Single changes to a nanobody against a bacterial MoaD/ThiS family protein

The target, a MoaD/ThiS family protein from bacteria: METIMTRILYFGRVGERLGPDGRLELPVGGLAVREIRRRLAARDEVAADALLRPDVRASVDLVVVGEDALARPDQEIAFFSLFSGG

The starting nanobody, numbered sequentially rather than by an antibody scheme: QVQLQESGGGLVQAGGSLRLSCAVSGSLSNIYLMDWYRQAPGKQRELVASLPKDGPANYADSVKGRFTITRDNAKNTVYLQMNSLKPEDTAVYYCHAFALVYVGEERLAYYWGQGTQVTVSS

Predicted starting complex, target first:
């Protein structure tokens, strides 16, 4: 399976914890958002705390999407949180 | 369409103060996160201050207690008050906005200003 090192953008509280982006090898055909989140979160406990909170949402090519959406390496992929509570 | 324009940069002596402004054209109500970033020569752009629509501001450790981000919705303007300035605060400062918009679906929009130079002399 061919993979591409893919930049994943972080905004809001995710970015405050993890910096402006993370890197992940994605298959050329893409992965579901939930799997991308899981792999980034598995790196360490700081990443898990930042990404697995219920208020952390995702976008693909600027469209806010759910956990089952497919994201490919040639698309813009972001995780973000806009709220402290909610 | 949102556009951001920074102003208020300049040359200031160490220990001094400066207030940056970020004028927002367009509706401020759709903006959920306003940030200030800075970039010194030869360094990566770094987050300085972040102001969520509904939460407390957050600051980089290097500026906590010295910098304050605020928003004036009546003037469509976000400010960065910078006190006790140090030479290491020298950088181009960028305003950044993060918005949610609805055009048949929920979408992100990011906006960057062109930057304003801050130079702190010893």
């Amino acid at each position: 399976m061919e993979t591409i090192m893919t930049r994943i953008l972080y905004f809001g509280r995710v970015g405050e914890r993890l910096g402006p982006d993370g890197r992940l090898e994605l298959p050329v055909g893409g992965l579901a958002v939930r799997e991308i989140r899981r792999r980034l979160a598995a790196r360490d406990e700081v990443a898990a705390d930042a990404l697995l909170r219920p208020d952390v949402r995702a976008s693909v090519d600027l469209v806010v999407v759910g956990e089952d959406a497919l994201a490919r390496p040639d698309q813009e992929i972001a995780f973000f949180s806009l709220f402290s509570g909610g | 369409q949102v556009q951001l324009q920074e102003s208020g940069g300049g040359l200031v002596q160490a220990g001094g103060s400066l207030r940056l402004s970020c004028a927002v054209s367009g509706s401020l109500s759709n903006i959920y996160l306003m940030d200030w970033y800075r970039q010194a020569p030869g360094k990566q752009r770094e987050l300085v201050a972040s102001l969520p629509k509904d939460g407390p501001a957050n600051y980089a450790d290097s500026v906590k207690g010295r910098f304050t981000i605020t928003r004036d919705n009546a003037k469509n303007t976000v400010y960065l008050q910078m006190n006790s300035l140090k030479p290491e605060d020298t950088a181009v400062y960028y305003c950044h906005a993060f918005a949610l918009v609805y055009v048949g679906e929920e979408r992100l929009a990011y906006y960057w200003g062109q930057g304003t130079q801050v130079t702190v002399s010893s």

All structures and binding outcomes described here were computed, and none was measured.

Step 1. The change Y32->F removed the hydroxyl from a tyrosine in the binder's CDR1 that rested against the target's L82. In this binder, the change reduced predicted binding, and the starting design remained the parent sequence. The phenylalanine still lay against L82, but the binder's L108, over in CDR3, lost contact with the target's V64. Since the hydroxyl had no identified partner on the target, its value may have been indirect, perhaps in helping to position the loops.

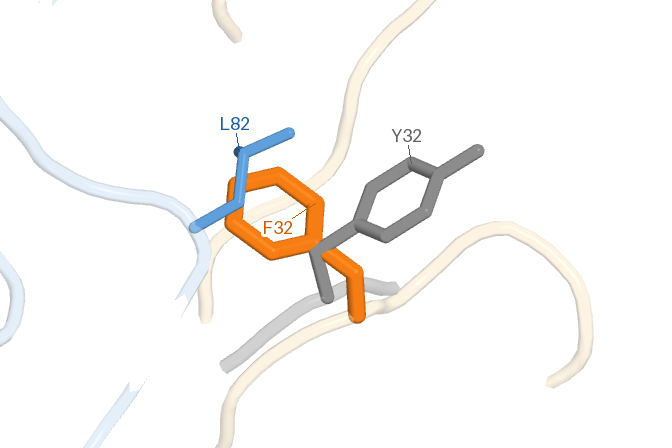
Y32->F beside the target's L82, with the old side chain in gray, the new one in orange and target residues in blue. These views use one predicted model apiece and draw its polar contacts as dashes; the description keeps to bonds found in a majority of the models.

Step 2. In the binder's CDR2, N58->Y replaced an asparagine that lay against the target's E16 and formed a hydrogen bond with it. Incorporating the tyrosine boosted predicted affinity, and the variant became the parent sequence. Y58 kept the contact with E16, a helix residue, but made no hydrogen bond to it. A broad aromatic ring can cover the nonpolar stem of a glutamate, and this may have been worth more than a hydrogen bond for which water also competes.

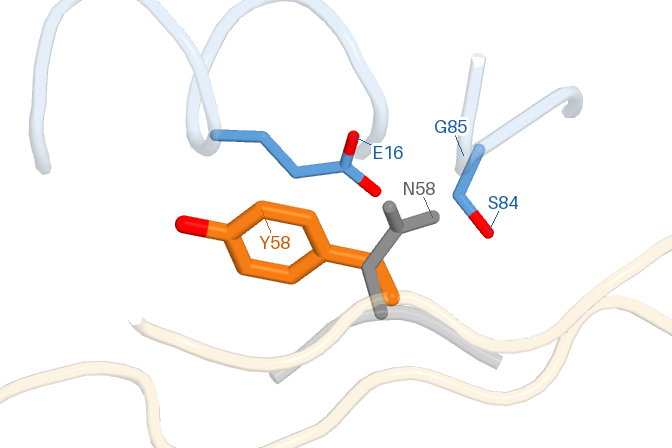
N58->Y with the target's E16, S84 and G85.

Step 3. Y110->S shortened a CDR3 tyrosine of the binder that sat against the target's F11 and L62 and formed a hydrogen bond with the target's E76. What the change did to modelled binding was weaken it greatly, so Y110 stayed. The variant could not be placed on the target with confidence, which left its contacts unknown. Serine retains a hydroxyl but has no ring, and it was probably too short either to cover the hydrophobic residues or to reach E76.

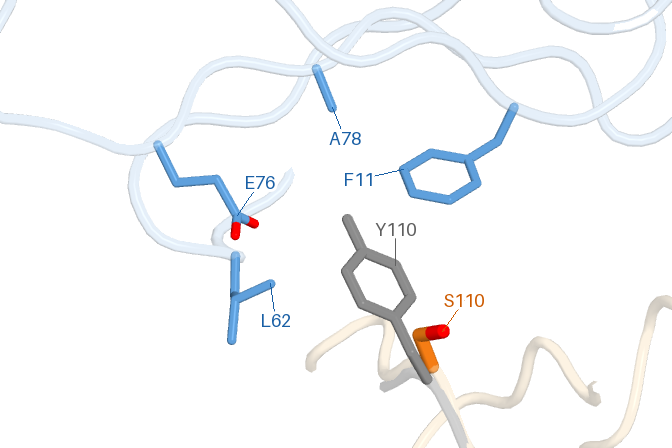
Y110->S, laid onto the parent's pose, with the target's F11, L62, E76 and A78.

Step 4. P56->I altered a CDR2 proline of the binder whose backbone formed a hydrogen bond with the target's S84. With isoleucine swapped in, the binder was predicted to bind about as well as the parent sequence, which was retained. I56 only grazed S84, and the hydrogen bond was no longer seen. This suggested that the bond contributed little, and that the hydrophobic side chain found little to bury against this polar loop residue.

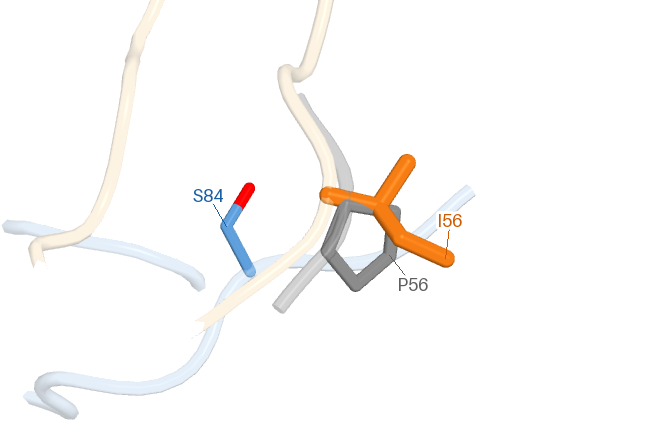
P56->I beside the target's S84.

Step 5. Y110->N put a small amide in place of the binder's tyrosine that contacted F11, L62 and E76 on the target. In this binder, the change sharply reduced predicted binding and was discarded. No reliable binding position emerged. Asparagine can donate a hydrogen bond to a carboxylate, but it probably lacked the reach to do so here, and its polar group would be a poor neighbor for the target's F11 and L62.

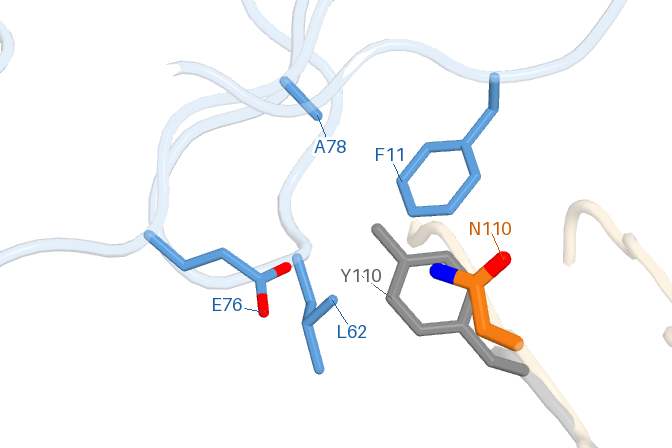
Y110->N with the target's F11, L62, E76 and A78.

Step 6. P56->Q introduced a flexible, polar side chain at the binder's proline, whose backbone was hydrogen-bonded to the target's S84. Incorporating glutamine left predicted affinity roughly unaltered, and the proline was kept. Q56 merely brushed the target's S84 and G86. Because a hydrophobic and a polar replacement fared alike, position 56 appeared to lie at the rim of the interface, where side-chain identity mattered little.

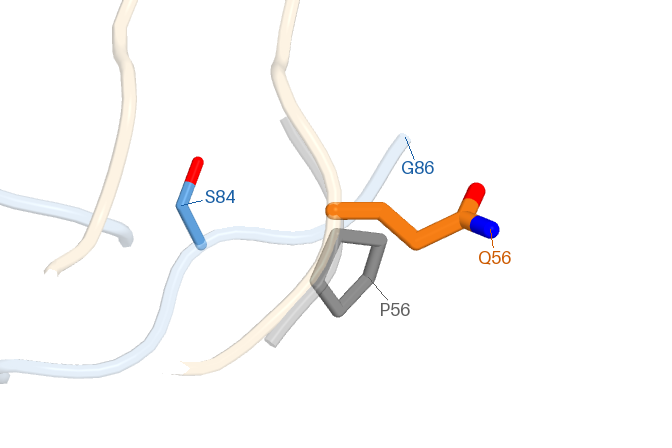
P56->Q near the target's S84 and G86.

Step 7. E106->N shortened and neutralized a glutamate in the binder's CDR3. That residue formed a salt bridge with the target's R57, lay against the target's V64, and joined V64 through a hydrogen bond between their backbones. What the change did to computed binding was weaken it severely, and E106 stayed. The modelled complex was too uncertain to yield contacts. Asparagine could in principle still make the backbone bond, so the loss of the charge and reach needed to pair with R57 was the likelier cause.

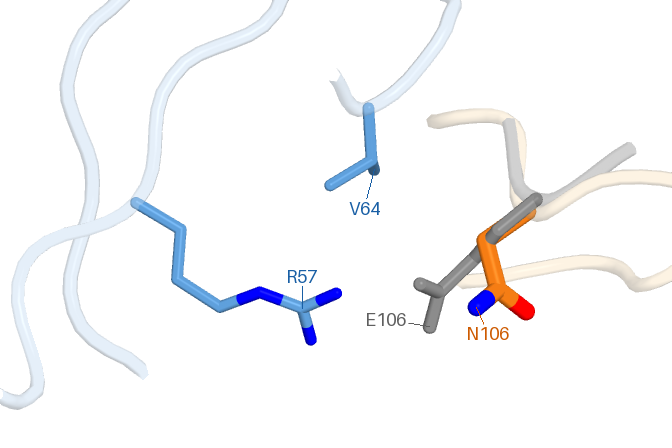
E106->N with the target's R57 and V64.

Step 8. Y110->W enlarged the binder's aromatic residue that rested on the target's F11 and L62 and hydrogen-bonded to its E76. With tryptophan swapped in, the binder ended up far weaker in the prediction, and the parent sequence stood. The variant had no dependable placement on the target. Aromatic character alone evidently did not suffice: the double ring may have fitted badly, and its NH does not sit where a tyrosine hydroxyl does.

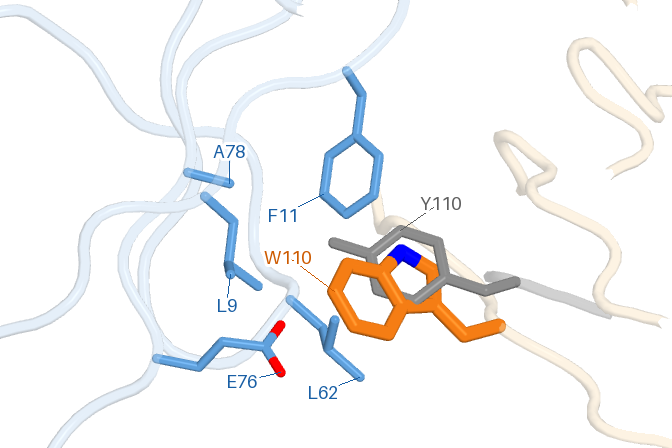
Y110->W with the target's L9, F11, L62, E76 and A78.

Step 9. Y110->H set a smaller, more polar ring at the same binder position, where tyrosine spanned the target's F11, L62 and E76. In this binder, histidine greatly reduced predicted binding and was not carried forward. The model again failed to settle on a convincing complex. Taken with serine, asparagine and tryptophan, the result implied that the site favored tyrosine's particular geometry, a hydrophobic ring with a hydrogen-bond donor at its far tip.

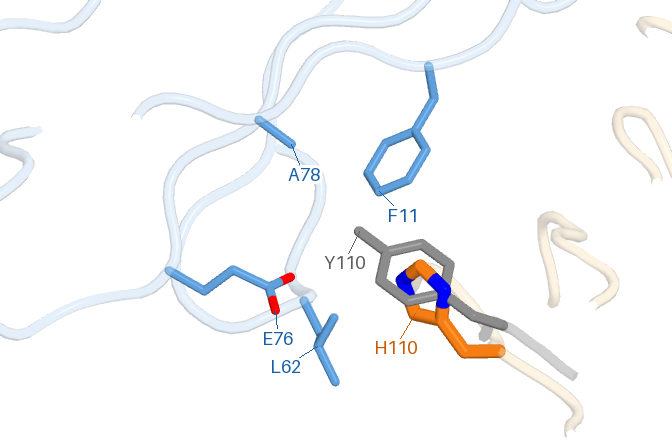
Y110->H with the target's F11, L62, E76 and A78.

Step 10. Y32->F was made again, now in a parent sequence containing Y58, where the binder's Y32 still leaned on the target's L82. Incorporating phenylalanine cut predicted affinity by a large margin, so the tyrosine remained. This time F32 hardly reached L82. The weakened contact may have contributed, but it could not be the whole explanation, since the same change had also done harm in step 1 with that contact intact.

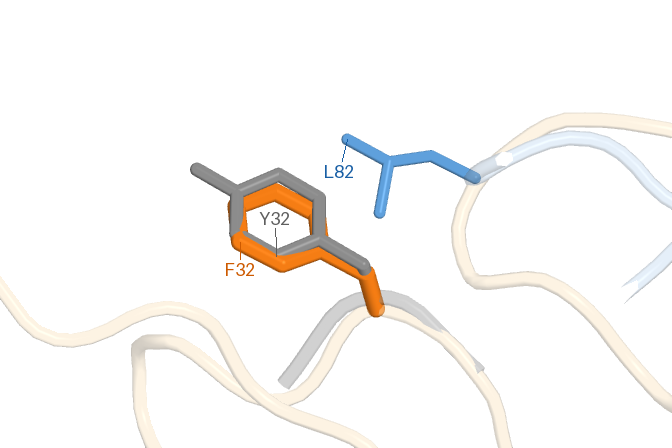
Y32->F in the Y58 background, beside the target's L82.

Step 11. D54->V exchanged an acidic residue in the binder's CDR2, which had no consistent contact with the target, for a small hydrophobic one. What the change did to predicted binding was strengthen it, and this variant became the parent sequence, carrying both V54 and Y58. The valine made no consistent contact either, so the contacts did not explain the gain. An effect on loop shape or on overall charge was possible.

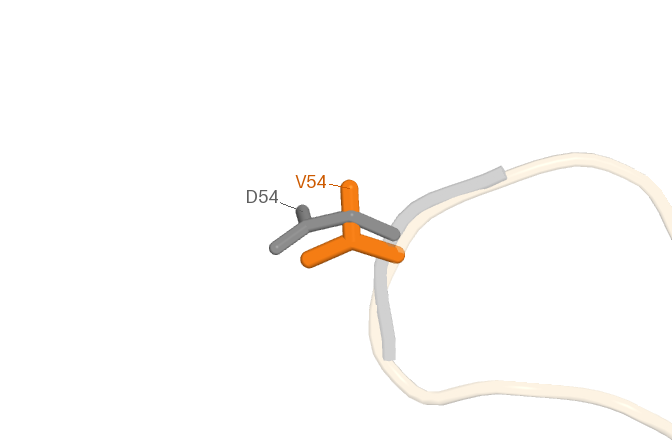
D54->V, with no target residue close enough to be drawn.

Step 12. H96->T replaced a histidine at the base of the binder's CDR3 that lay against the target's F11. Swapping in threonine gave a much weaker binder in the model, and H96 was kept. No trustworthy arrangement of the two proteins was found. The short, branched threonine probably could not stand in for a flat ring against F11, a strand residue also contacted by the binder's F98 and Y110.

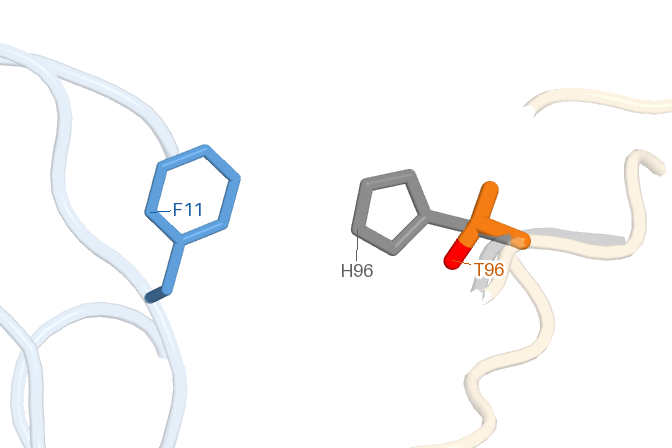
H96->T, laid onto the parent's pose, with the target's F11.

Step 13. S50->D added a negative charge in the binder's CDR2. The serine had hydrogen-bonded to the target's E16 in the starting design, but in the current parent sequence it only skimmed E16 and the target's S84. In this binder, aspartate reduced predicted binding drastically and was dropped. D50 placed its carboxylate close to that of E16, and repulsion between the two negative charges was the likely cause.

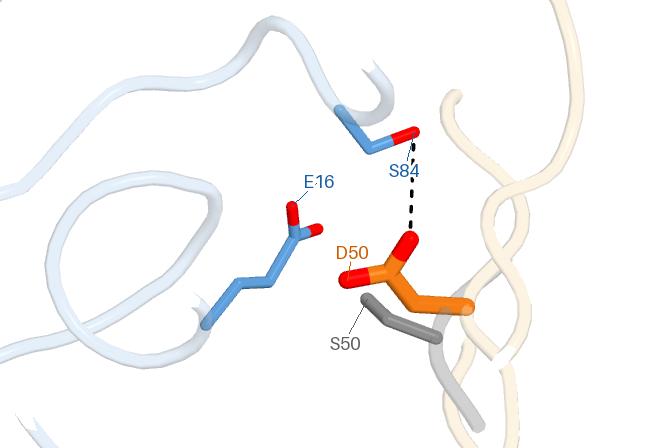
S50->D with the target's E16 and S84.

Step 14. S50->H put a ring in place of the same small binder residue, which lightly touched the target's E16 and S84. Incorporating histidine lowered predicted affinity, though less than aspartate had, and S50 stayed. H50 settled against the target's G12 and E16 and formed a hydrogen bond with the backbone of G12. Meanwhile, the binder's Y110 ceased to lie closely against the target's E76. The added bulk may have shifted the binder, so that new local contacts came at the expense of a more valuable one.

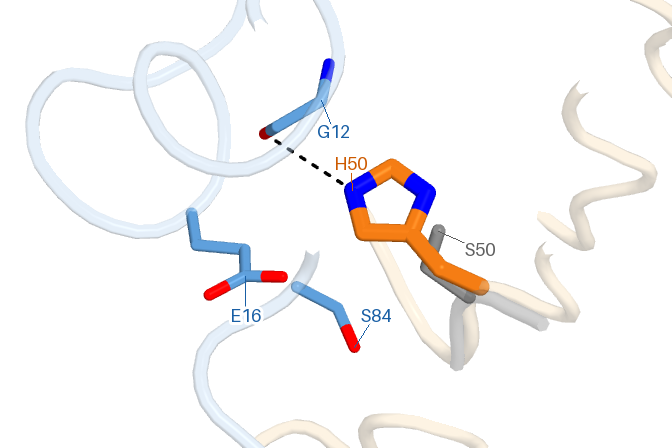
S50->H with the target's G12, E16 and S84.

Step 15. L108->I moved the branch point of a side chain in the binder's CDR3. The leucine nestled against the target's S59, L62 and F80, and its backbone hydrogen-bonded to the backbone of L62. With isoleucine swapped in, the design ended up a stronger predicted binder and became the parent sequence. I108 kept all of these interactions, while the binder's Y110 lost contact with L62, so added contacts did not account for the gain. Isoleucine, being branched at its beta carbon, favors an extended backbone and may have steadied the pairing with L62.

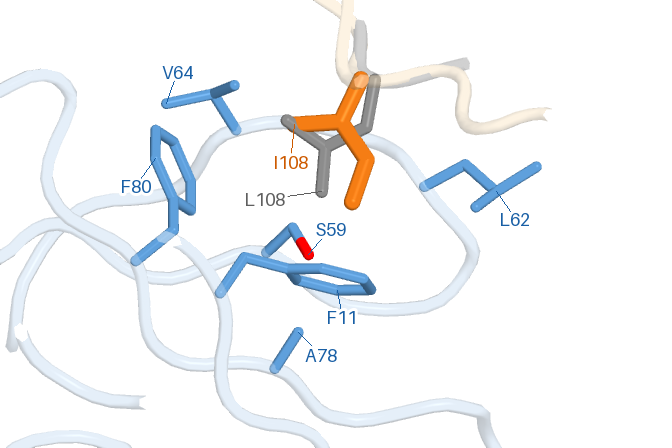
L108->I with the target's F11, S59, L62, V64 and F80.

Step 16. I108->P placed proline at that binder position, where isoleucine touched the target's S59, L62 and F80 and made the backbone hydrogen bond to L62. What the change did to predicted binding was weaken it markedly, and I108 was retained. P108 still met S59 and L62 but lost both F80 and the hydrogen bond, although the binder's Y110 regained contact with L62. Proline has no backbone NH and cannot project as far as isoleucine, which plausibly explained both losses.

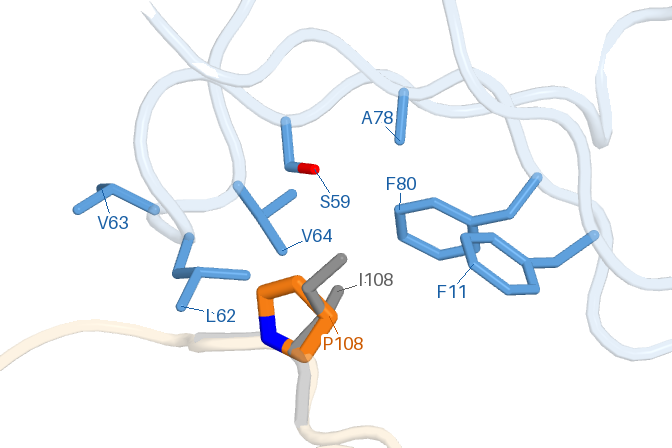
I108->P with the target's S59, L62, V63, V64 and F80.

The best design overall carried N58->Y, D54->V and L108->I. It was predicted to bind far better than the starting nanobody, and its interface was modelled with confidence.

Its sequence was: QVQLQESGGGLVQAGGSLRLSCAVSGSLSNIYLMDWYRQAPGKQRELVASLPKVGPAYYADSVKGRFTITRDNAKNTVYLQMNSLKPEDTAVYYCHAFALVYVGEERIAYYWGQGTQVTVSS

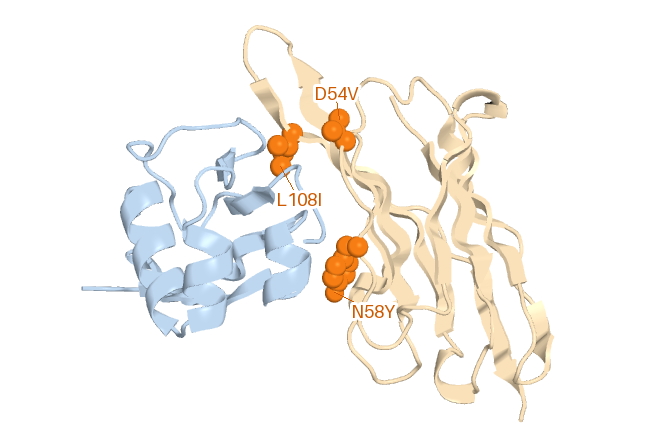
The final complex, with the target in pale blue, the binder in pale orange and the side chains that differ from the start as orange spheres.

The predictions favored a binder whose CDR3 covered the target's hydrophobic surface and secured it with well-placed polar bonds. They favored tyrosine at binder position 110, bridging the target's F11 and E76, and the histidine ring at 96 against F11. Glutamate was preferred at 106 to pair with the target's R57, and isoleucine at 108 to meet the target's L62 and F80 while preserving the backbone bond. The binder's F98 and L100 also covered F80 and L82 on the target, although neither was varied.

Outside CDR3, the predictions favored tyrosine at binder position 32 beside the target's L82, and both tyrosine at 58 and a small, neutral serine at 50 near the target's E16. Valine was preferred at 54 for reasons the contacts did not reveal, while 56 tolerated both replacements tried. The predictions weighed against an acid or added bulk at 50, proline at 108, the loss of the charge at 106, the ring at 96 or the hydroxyl at 32, and every substitute tried for Y110.